Nanobody mutants against a DUF4880 domain-containing protein

The target is a DUF4880 domain-containing protein from Burkholderiales.

Target sequence: MTQEQDDPIWSTAWQWVQREYDHESFDARARAEMTAWLLADPLHRKAYDRAARLWLLAGLVPPAATE

Starting nanobody, numbered sequentially along the chain: DVQLVESGGGLVQPGGSLRLSCAYSGSGSTLARMDWYRQAPGKERELVAGIRLRLRPSADSTNYADSVKGRFTISRDSAKNTVYLQMNSLKPEDTAVYYCNARVVANRELYDYWGQGTQVTVSS

Predicted structure:
Amino acid sequence: MTQEQDDPIWSTAWQWVQREYDHESFDARARAEMTAWLLADPLHRKAYDRAARLWLLAGLVPPAATE
Amino acid sequence: DVQLVESGGGLVQPGGSLRLSCAYSGSGSTLARMDWYRQAPGKERELVAGIRLRLRPSADSTNYADSVKGRFTISRDSAKNTVYLQMNSLKPEDTAVYYCNARVVANRELYDYWGQGTQVTVSS
Repeated sequence: MTQEQDDPIWSTAWQWVQREYDHESFDARARAEMTAWLLADPLHRKAYDRAARLWLLAGLVPPAATE
Repeated sequence: DVQLVESGGGLVQPGGSLRLSCAYSGSGSTLARMDWYRQAPGKERELVAGIRLRLRPSADSTNYADSVKGRFTISRDSAKNTVYLQMNSLKPEDTAVYYCNARVVANRELYDYWGQGTQVTVSS
């Protein structure tokens, strides 16, 4: 289990997820580069999937009423 | 390790303006969104405005409660550590304690941090 913030696989996946969500700057070349990285190692894809889910959840408005 | 500091509240006349600030500090973390809530005496805390932060500020998205649309504007600085709520055309019903919330990703986990609140009073 990776526990550190400086894990290079996690850090790279985290950067890809954030870049991907900036649609105006994430062009076809960036997507091809990300895709090549995802295909290079199953651990890369696993980290990306976890990072993408976390980023999606982080963007939701916190429920003030569900308390 | 983490601080969330609100400022900018005060007393203002109806029709006036105030600008609230919420500054997040925390190393090794990603600030995902910041939201302003308010709570008037005897009322439940309600969402006022929020901003979902992206890598570039031009990709941010904002949302507002119907009661403040057109009068309040949420924004951030380019470093995305400080978020502002510009409040124009203030009304007595805007009187409340305003709280900021920061949603943060750190250590592969999601955290919510709340400020202590800043008082806004709109009165003659």

All structures and outcomes here are computed predictions and have not been checked by experiment.

Following the binder mutations T30W/R108N, the complex is predicted to be less stable than with the starting design. T30 in CDR1 originally hydrogen-bonds to target W14 and rests against W14 and W55, while R108 in CDR3 forms a salt bridge with target D7 and lies against W10. The mutant has no reliable docked position, and the two mutations cannot be judged separately.

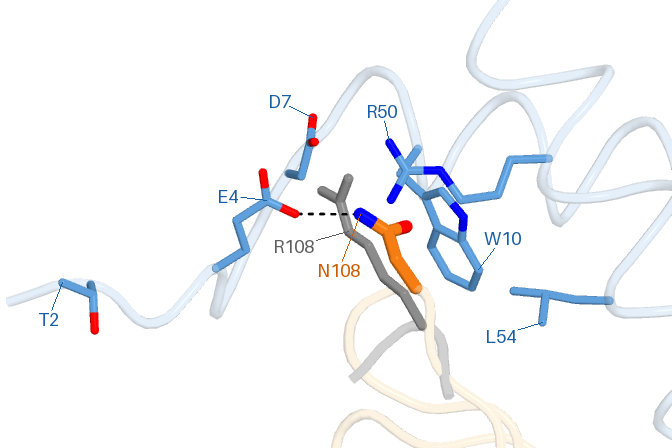
R108N with target T2, E4, D7, W10, R50 and L54; in the close-ups, the old side chain is gray, the new one orange and target residues blue. Here and below, any dashes link polar atoms that lie close in one sampled model; a bond that most other predictions lack is treated as absent in the text.

With R56G/R108S, predicted binding goes sharply downward. R56 in CDR2 pairs with target D22, so this mutant removes both that salt bridge and the one from R108 to target D7. Its placement is uncertain, plausibly because neither glycine nor serine can replace a long side chain.

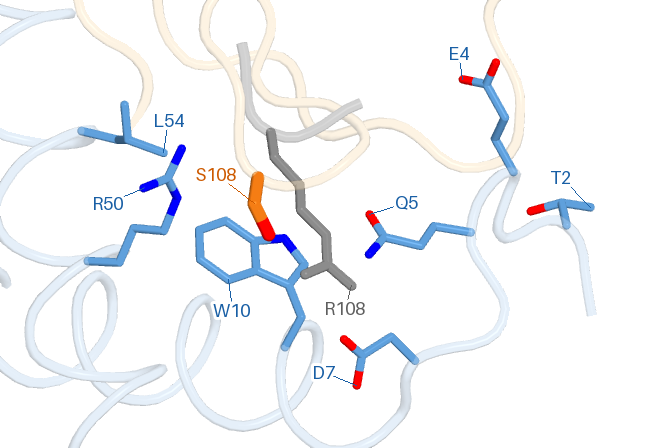
R108S with target D7, W10, R50 and nearby residues.

Under G28H/V105W, the modelled interface becomes much weaker. G28 in CDR1 has no lasting contact to lose, whereas V105 in CDR3 sits against target W14 and L54. Tryptophan may be too large for that space, but no dependable pose emerges, and the histidine could also contribute.

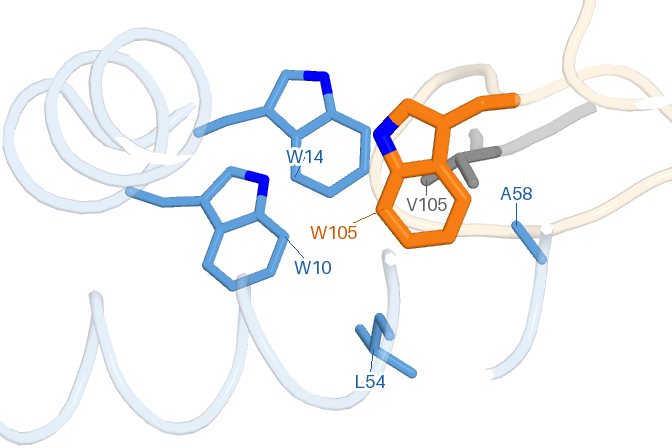
V105W with target W10, W14, L54 and A58.

A32K is examined next, and it diminishes predicted binding. A32 in CDR1 nestles against target W55 and A58, and the lysine mutant cannot be placed with confidence. A long, charged side chain probably suits this nonpolar patch poorly.

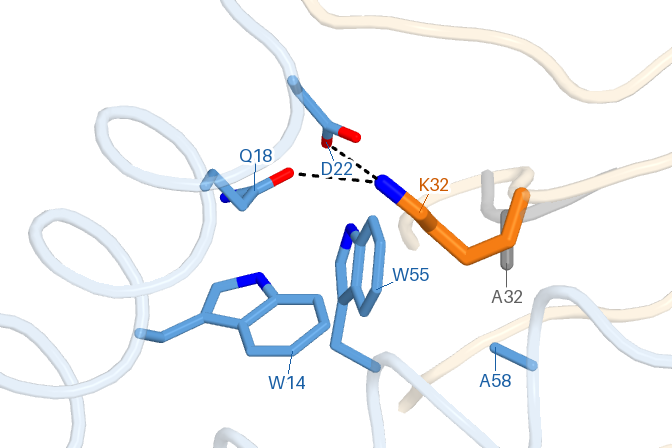
A32K with target W14, Q18, D22, W55 and A58.

T30P likely disfavors complex formation, according to the model. Proline lacks the hydroxyl and backbone NH of threonine and restricts the loop, which may disturb the hydrogen bond to target W14 and the packing on W14 and W55. With no settled pose, this remains an inference.

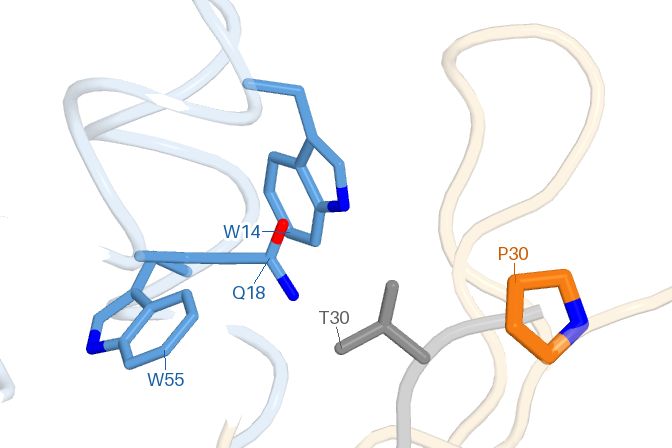
T30P with target W14, Q18 and W55.

Following R54N/A106S, the complex is predicted to be more stable. R54 in CDR2 leans on target Y21, while N54 only brushes target Y21 and W55. Position 106 in CDR3 has no persistent contact before or after, and binder V105 loses its contact with target L54. These contacts do not explain the gain. This becomes the best design so far and carries both mutations forward.

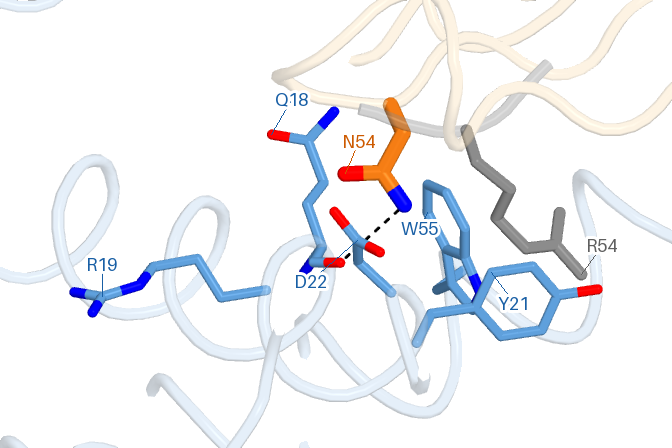
R54N with target Q18, R19, Y21, D22 and W55.

For G26E/L55G, predicted binding moves downward. Position 26 in CDR1 stays out of steady contact. L55 in CDR2 covers target Q18 and R19, but glycine merely grazes target Y21. The binder shifts, picking up some packing elsewhere while losing the salt bridge from R56 to target D22 and the contact of R52 with target W55. A side chain at 55 may help hold CDR2 in place.

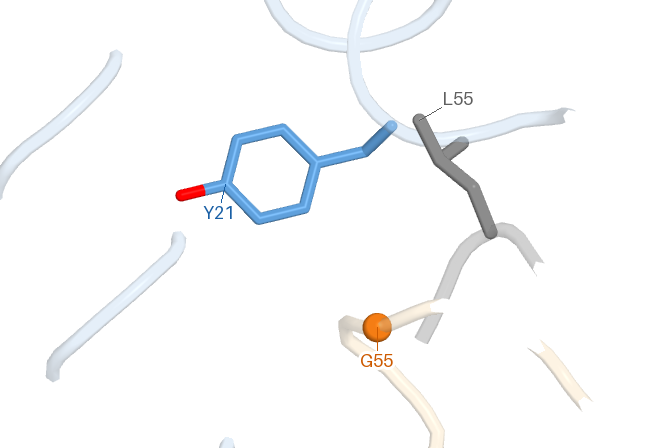
L55G with target Y21, the old binder laid onto the new pose.

Under R52M, the interface is expected to become stronger. R52 in CDR2 touches target Y21, W55 and G59 without forming a salt bridge, and methionine lies against target W55, A58 and G59. Binder R103 gains a hydrogen bond to the backbone of target A58, and V105 regains target L54. An uncharged, flexible side chain seems better matched to this largely nonpolar surface. R52M joins the best design so far.

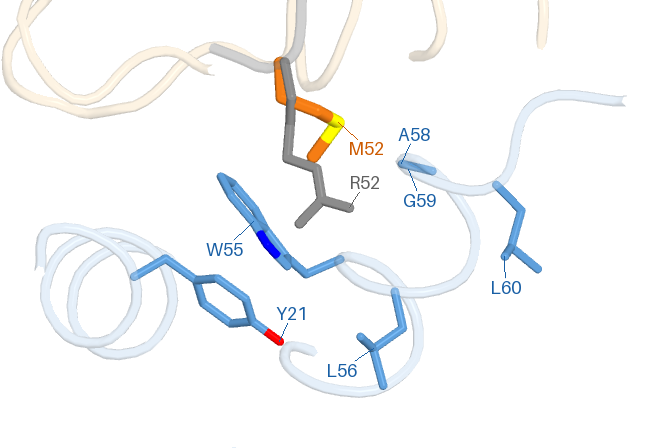
R52M with target Y21, W55, A58, G59 and nearby residues.

Here L55Y is examined, and predicted binding is essentially unaffected. Leucine contacts target Q15, Q18 and R19. Tyrosine keeps the latter two and hydrogen-bonds to target D22, while binder R56 gains a hydrogen bond to target S25. The new bonds may only repay the cost of taking polar groups out of water. The best design so far is unchanged.

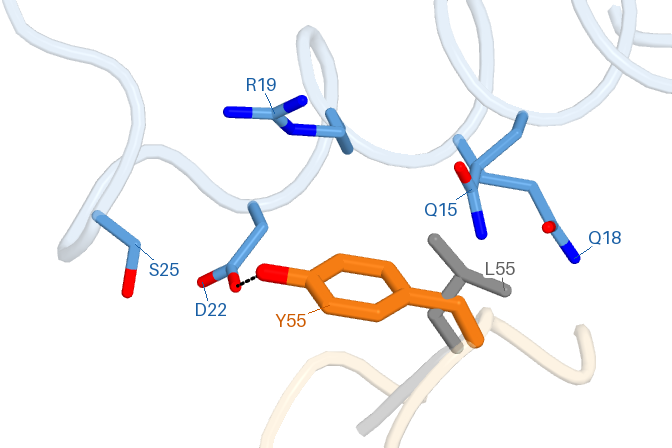
L55Y with target Q15, Q18, R19, D22 and S25.

R108Y likely leaves complex formation about the same in the model. Tyrosine replaces the salt bridge to target D7 with a hydrogen bond and keeps the W10 packing and the backbone hydrogen bond to target R50. It also adds contacts with target E4. Positive charge therefore seems dispensable here if a large side chain can still reach D7 and W10. The binder keeps R108.

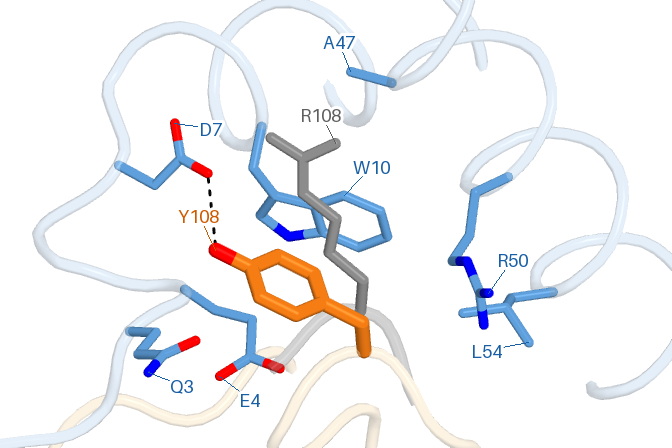
R108Y with target E4, D7, W10, R50 and nearby residues.

Following T30F/A32P/L53I/L55Y, the modelled complex is more stable. In CDR1, T30 and A32 at this stage each rest only on target W14. F30 spreads across target E4, W10 and W14, P32 fits against target W14, W55 and A58, and G28 gains a backbone-to-backbone hydrogen bond with target E4. In CDR2, position 53 gives up a backbone hydrogen bond to target Q18, and Y55 again bonds to target D22. Framework Y37 reaches target P62, while V105 loses target W10.

L55Y alone made little difference, so the ring packing in CDR1 is a plausible source of the gain, though no mutant isolates it. All four mutations enter the best design so far.

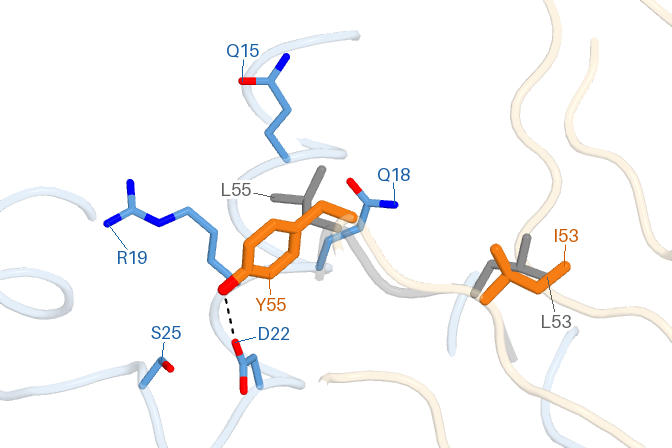
L55Y and L53I with target Q15, Q18, R19, D22 and S25.

With G28T/R33Q, both in CDR1, predicted binding falls steeply. T28 loses the backbone hydrogen bond to target E4, perhaps because the loop needs the flexibility of glycine to make it. Q33 settles against target A58, which R33 only skims, and the hydrogen bond to target S25 passes from binder R56 to Y55. These modest changes only partly explain so large a drop.

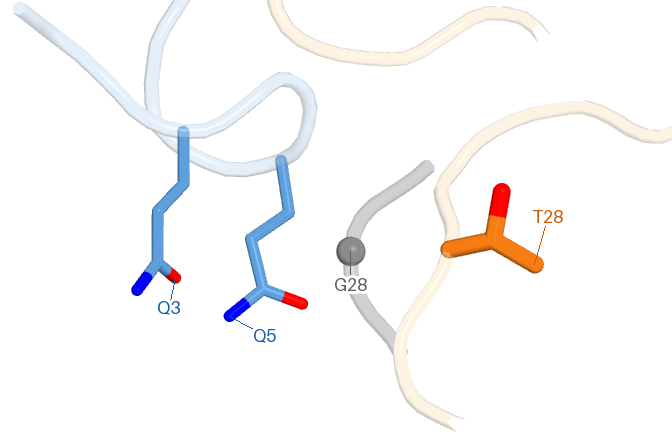
G28T with target Q3 and Q5.

Under S29Q/R56P, the interface is predicted to become much weaker. Position 29 in CDR1 makes only glancing contact either way. Proline at 56 touches target D22 and W55 but cannot supply arginine's salt bridge to D22 or hydrogen bond to S25. The binder moves, G28 and F30 lose target E4, and Y55 loses target Q18. R56 may anchor the pose, although S29Q could share the responsibility.

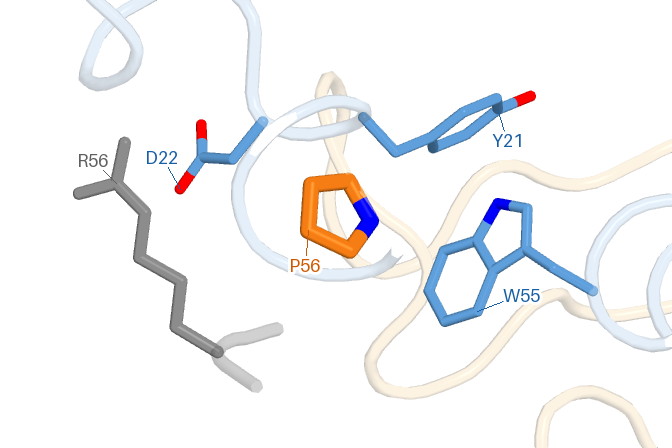
R56P with target Y21, D22 and W55, the old binder laid onto the new pose.

I53W/N107K is examined next, and it greatly diminishes predicted binding. I53 lies just within reach of target Q18 and W55, and the backbone of N107 in CDR3 hydrogen-bonds to target E4. No trustworthy pose is found. Crowding by tryptophan is possible, but the contacts do not reveal the cause.

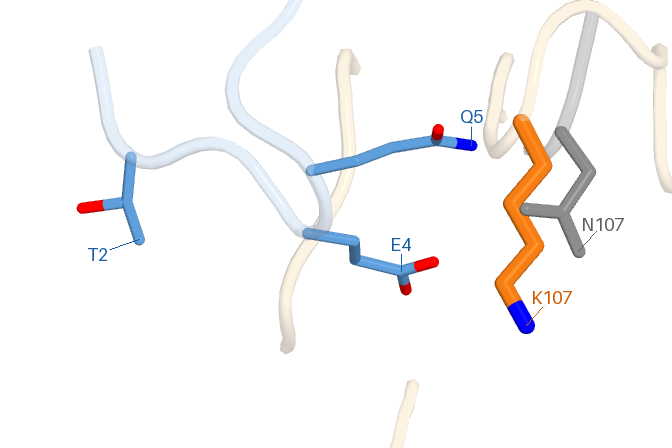
N107K with target T2, E4 and Q5.

S29Q/R103L likely disfavors complex formation in the prediction. Leucine in CDR3 keeps the packing on target A58 but cannot make arginine's hydrogen bonds to the backbone of target A58 and L60. Q29 gains hydrogen bonds to target W10 and the E4 backbone, while G28 loses its own to E4. The new bonds apparently do not make up for those lost.

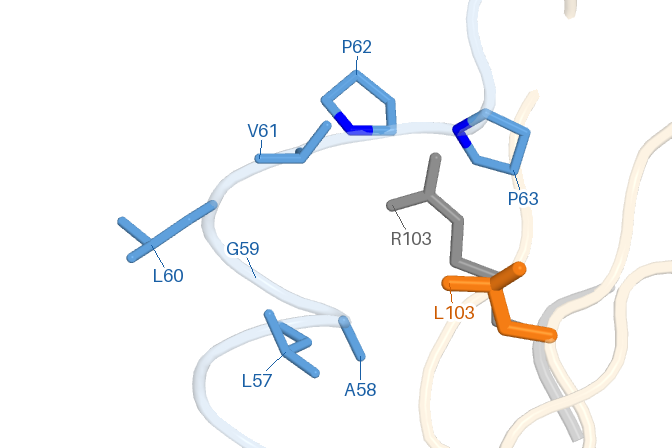
R103L with target residues L57 through P63.

Following F30T/M52R/Y55L/R108E, the complex is predicted to be far less stable. Three of these mutations restore starting residues. T30 retains only target W14, L55 retains only target Q18, and R52 adds a hydrogen bond to the backbone of target W55. E108 still lies against target W10 but puts a negative charge beside target D7, and binder G28, Y37 and R56 also lose contacts. Repulsion and reduced packing probably both contribute.

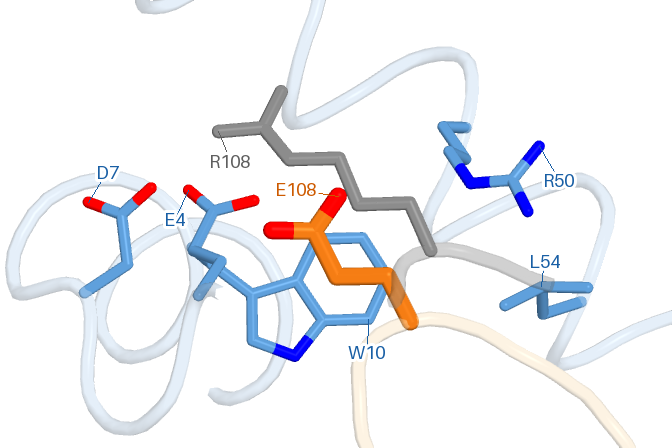
R108E with target E4, D7, W10, R50 and L54.

For P32H/R108N, predicted binding goes strongly downward, and the binder's position is unresolved. Histidine is larger and more polar than the proline that fits against target W14, W55 and A58. Asparagine may be too short to engage target D7 and W10 as arginine and tyrosine do. Either could account for the loss.

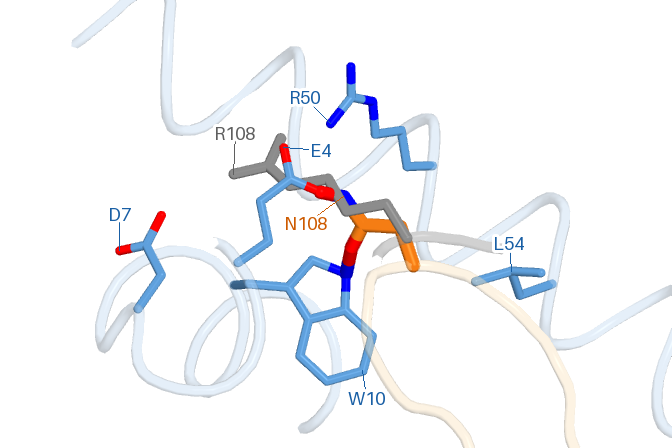
R108N with target E4, D7, W10, R50 and L54.

Under S27L/F30M/Y55F/L110N, the modelled interface becomes much weaker, with no credible pose. S27 in CDR1 has no steady contact. The other mutations remove the ring lying on target W10 and W14, the hydroxyl that bonds to target D22, and the CDR3 leucine resting on target L57 and A58. Lost nonpolar packing is a reasonable suspect, but the effects cannot be separated.

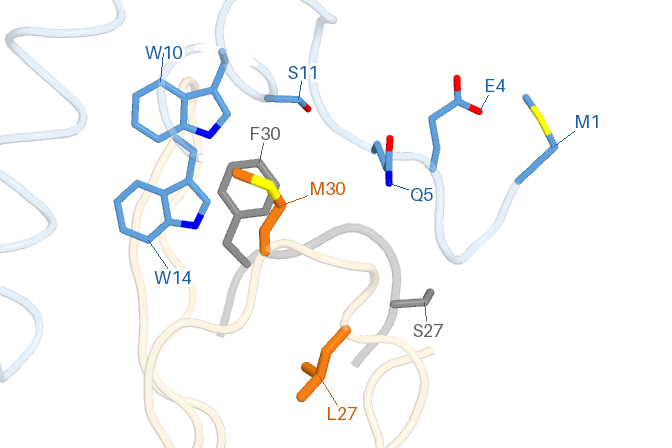
F30M and S27L with target E4, W10, W14 and nearby residues.

The best design overall carries T30F/A32P/R52M/L53I/R54N/L55Y/A106S. It is predicted to bind far better than the start, and its interface is modelled with confidence.

Final sequence: DVQLVESGGGLVQPGGSLRLSCAYSGSGSFLPRMDWYRQAPGKERELVAGIMINYRPSADSTNYADSVKGRFTISRDSAKNTVYLQMNSLKPEDTAVYYCNARVVSNRELYDYWGQGTQVTVSS

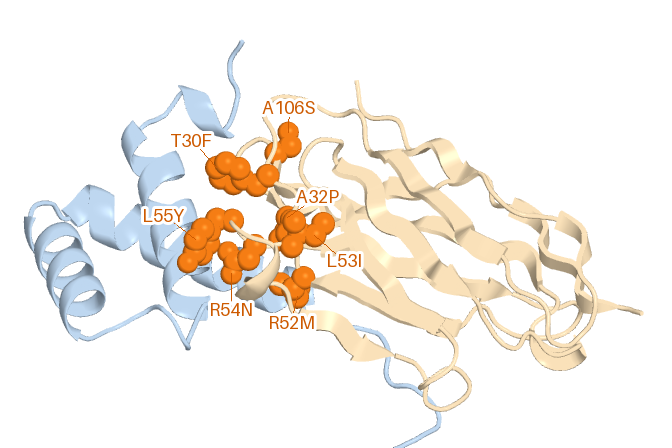
The final complex, with the target pale blue, the binder pale orange and side chains that differ from the start as orange spheres.

The predictions favor a binder that covers the target's helical patch of W10, W14, L54, W55, L57 and A58 with nonpolar side chains of suitable size. These are phenylalanine at binder position 30, a compact residue such as proline at 32, methionine at 52, valine at 105 and leucine at 110. Of these, only M52 improves the prediction in a single mutant.

Around that patch, the favored binder has R56 paired with target D22, R103 donating hydrogen bonds to the backbone of target A58 and L60, and arginine or tyrosine at 108 reaching target D7 and W10. It also keeps G28 for the backbone bond to target E4, and leucine or tyrosine at 55 against target Q18 and R19.

The predictions argue against lysine at 32 and proline at 30. Less directly, since these mutations come in combinations, they also discourage histidine at 32, tryptophan at 53 or 105, short or acidic residues at 108, asparagine at 110, and removing the arginine at 56 or 103.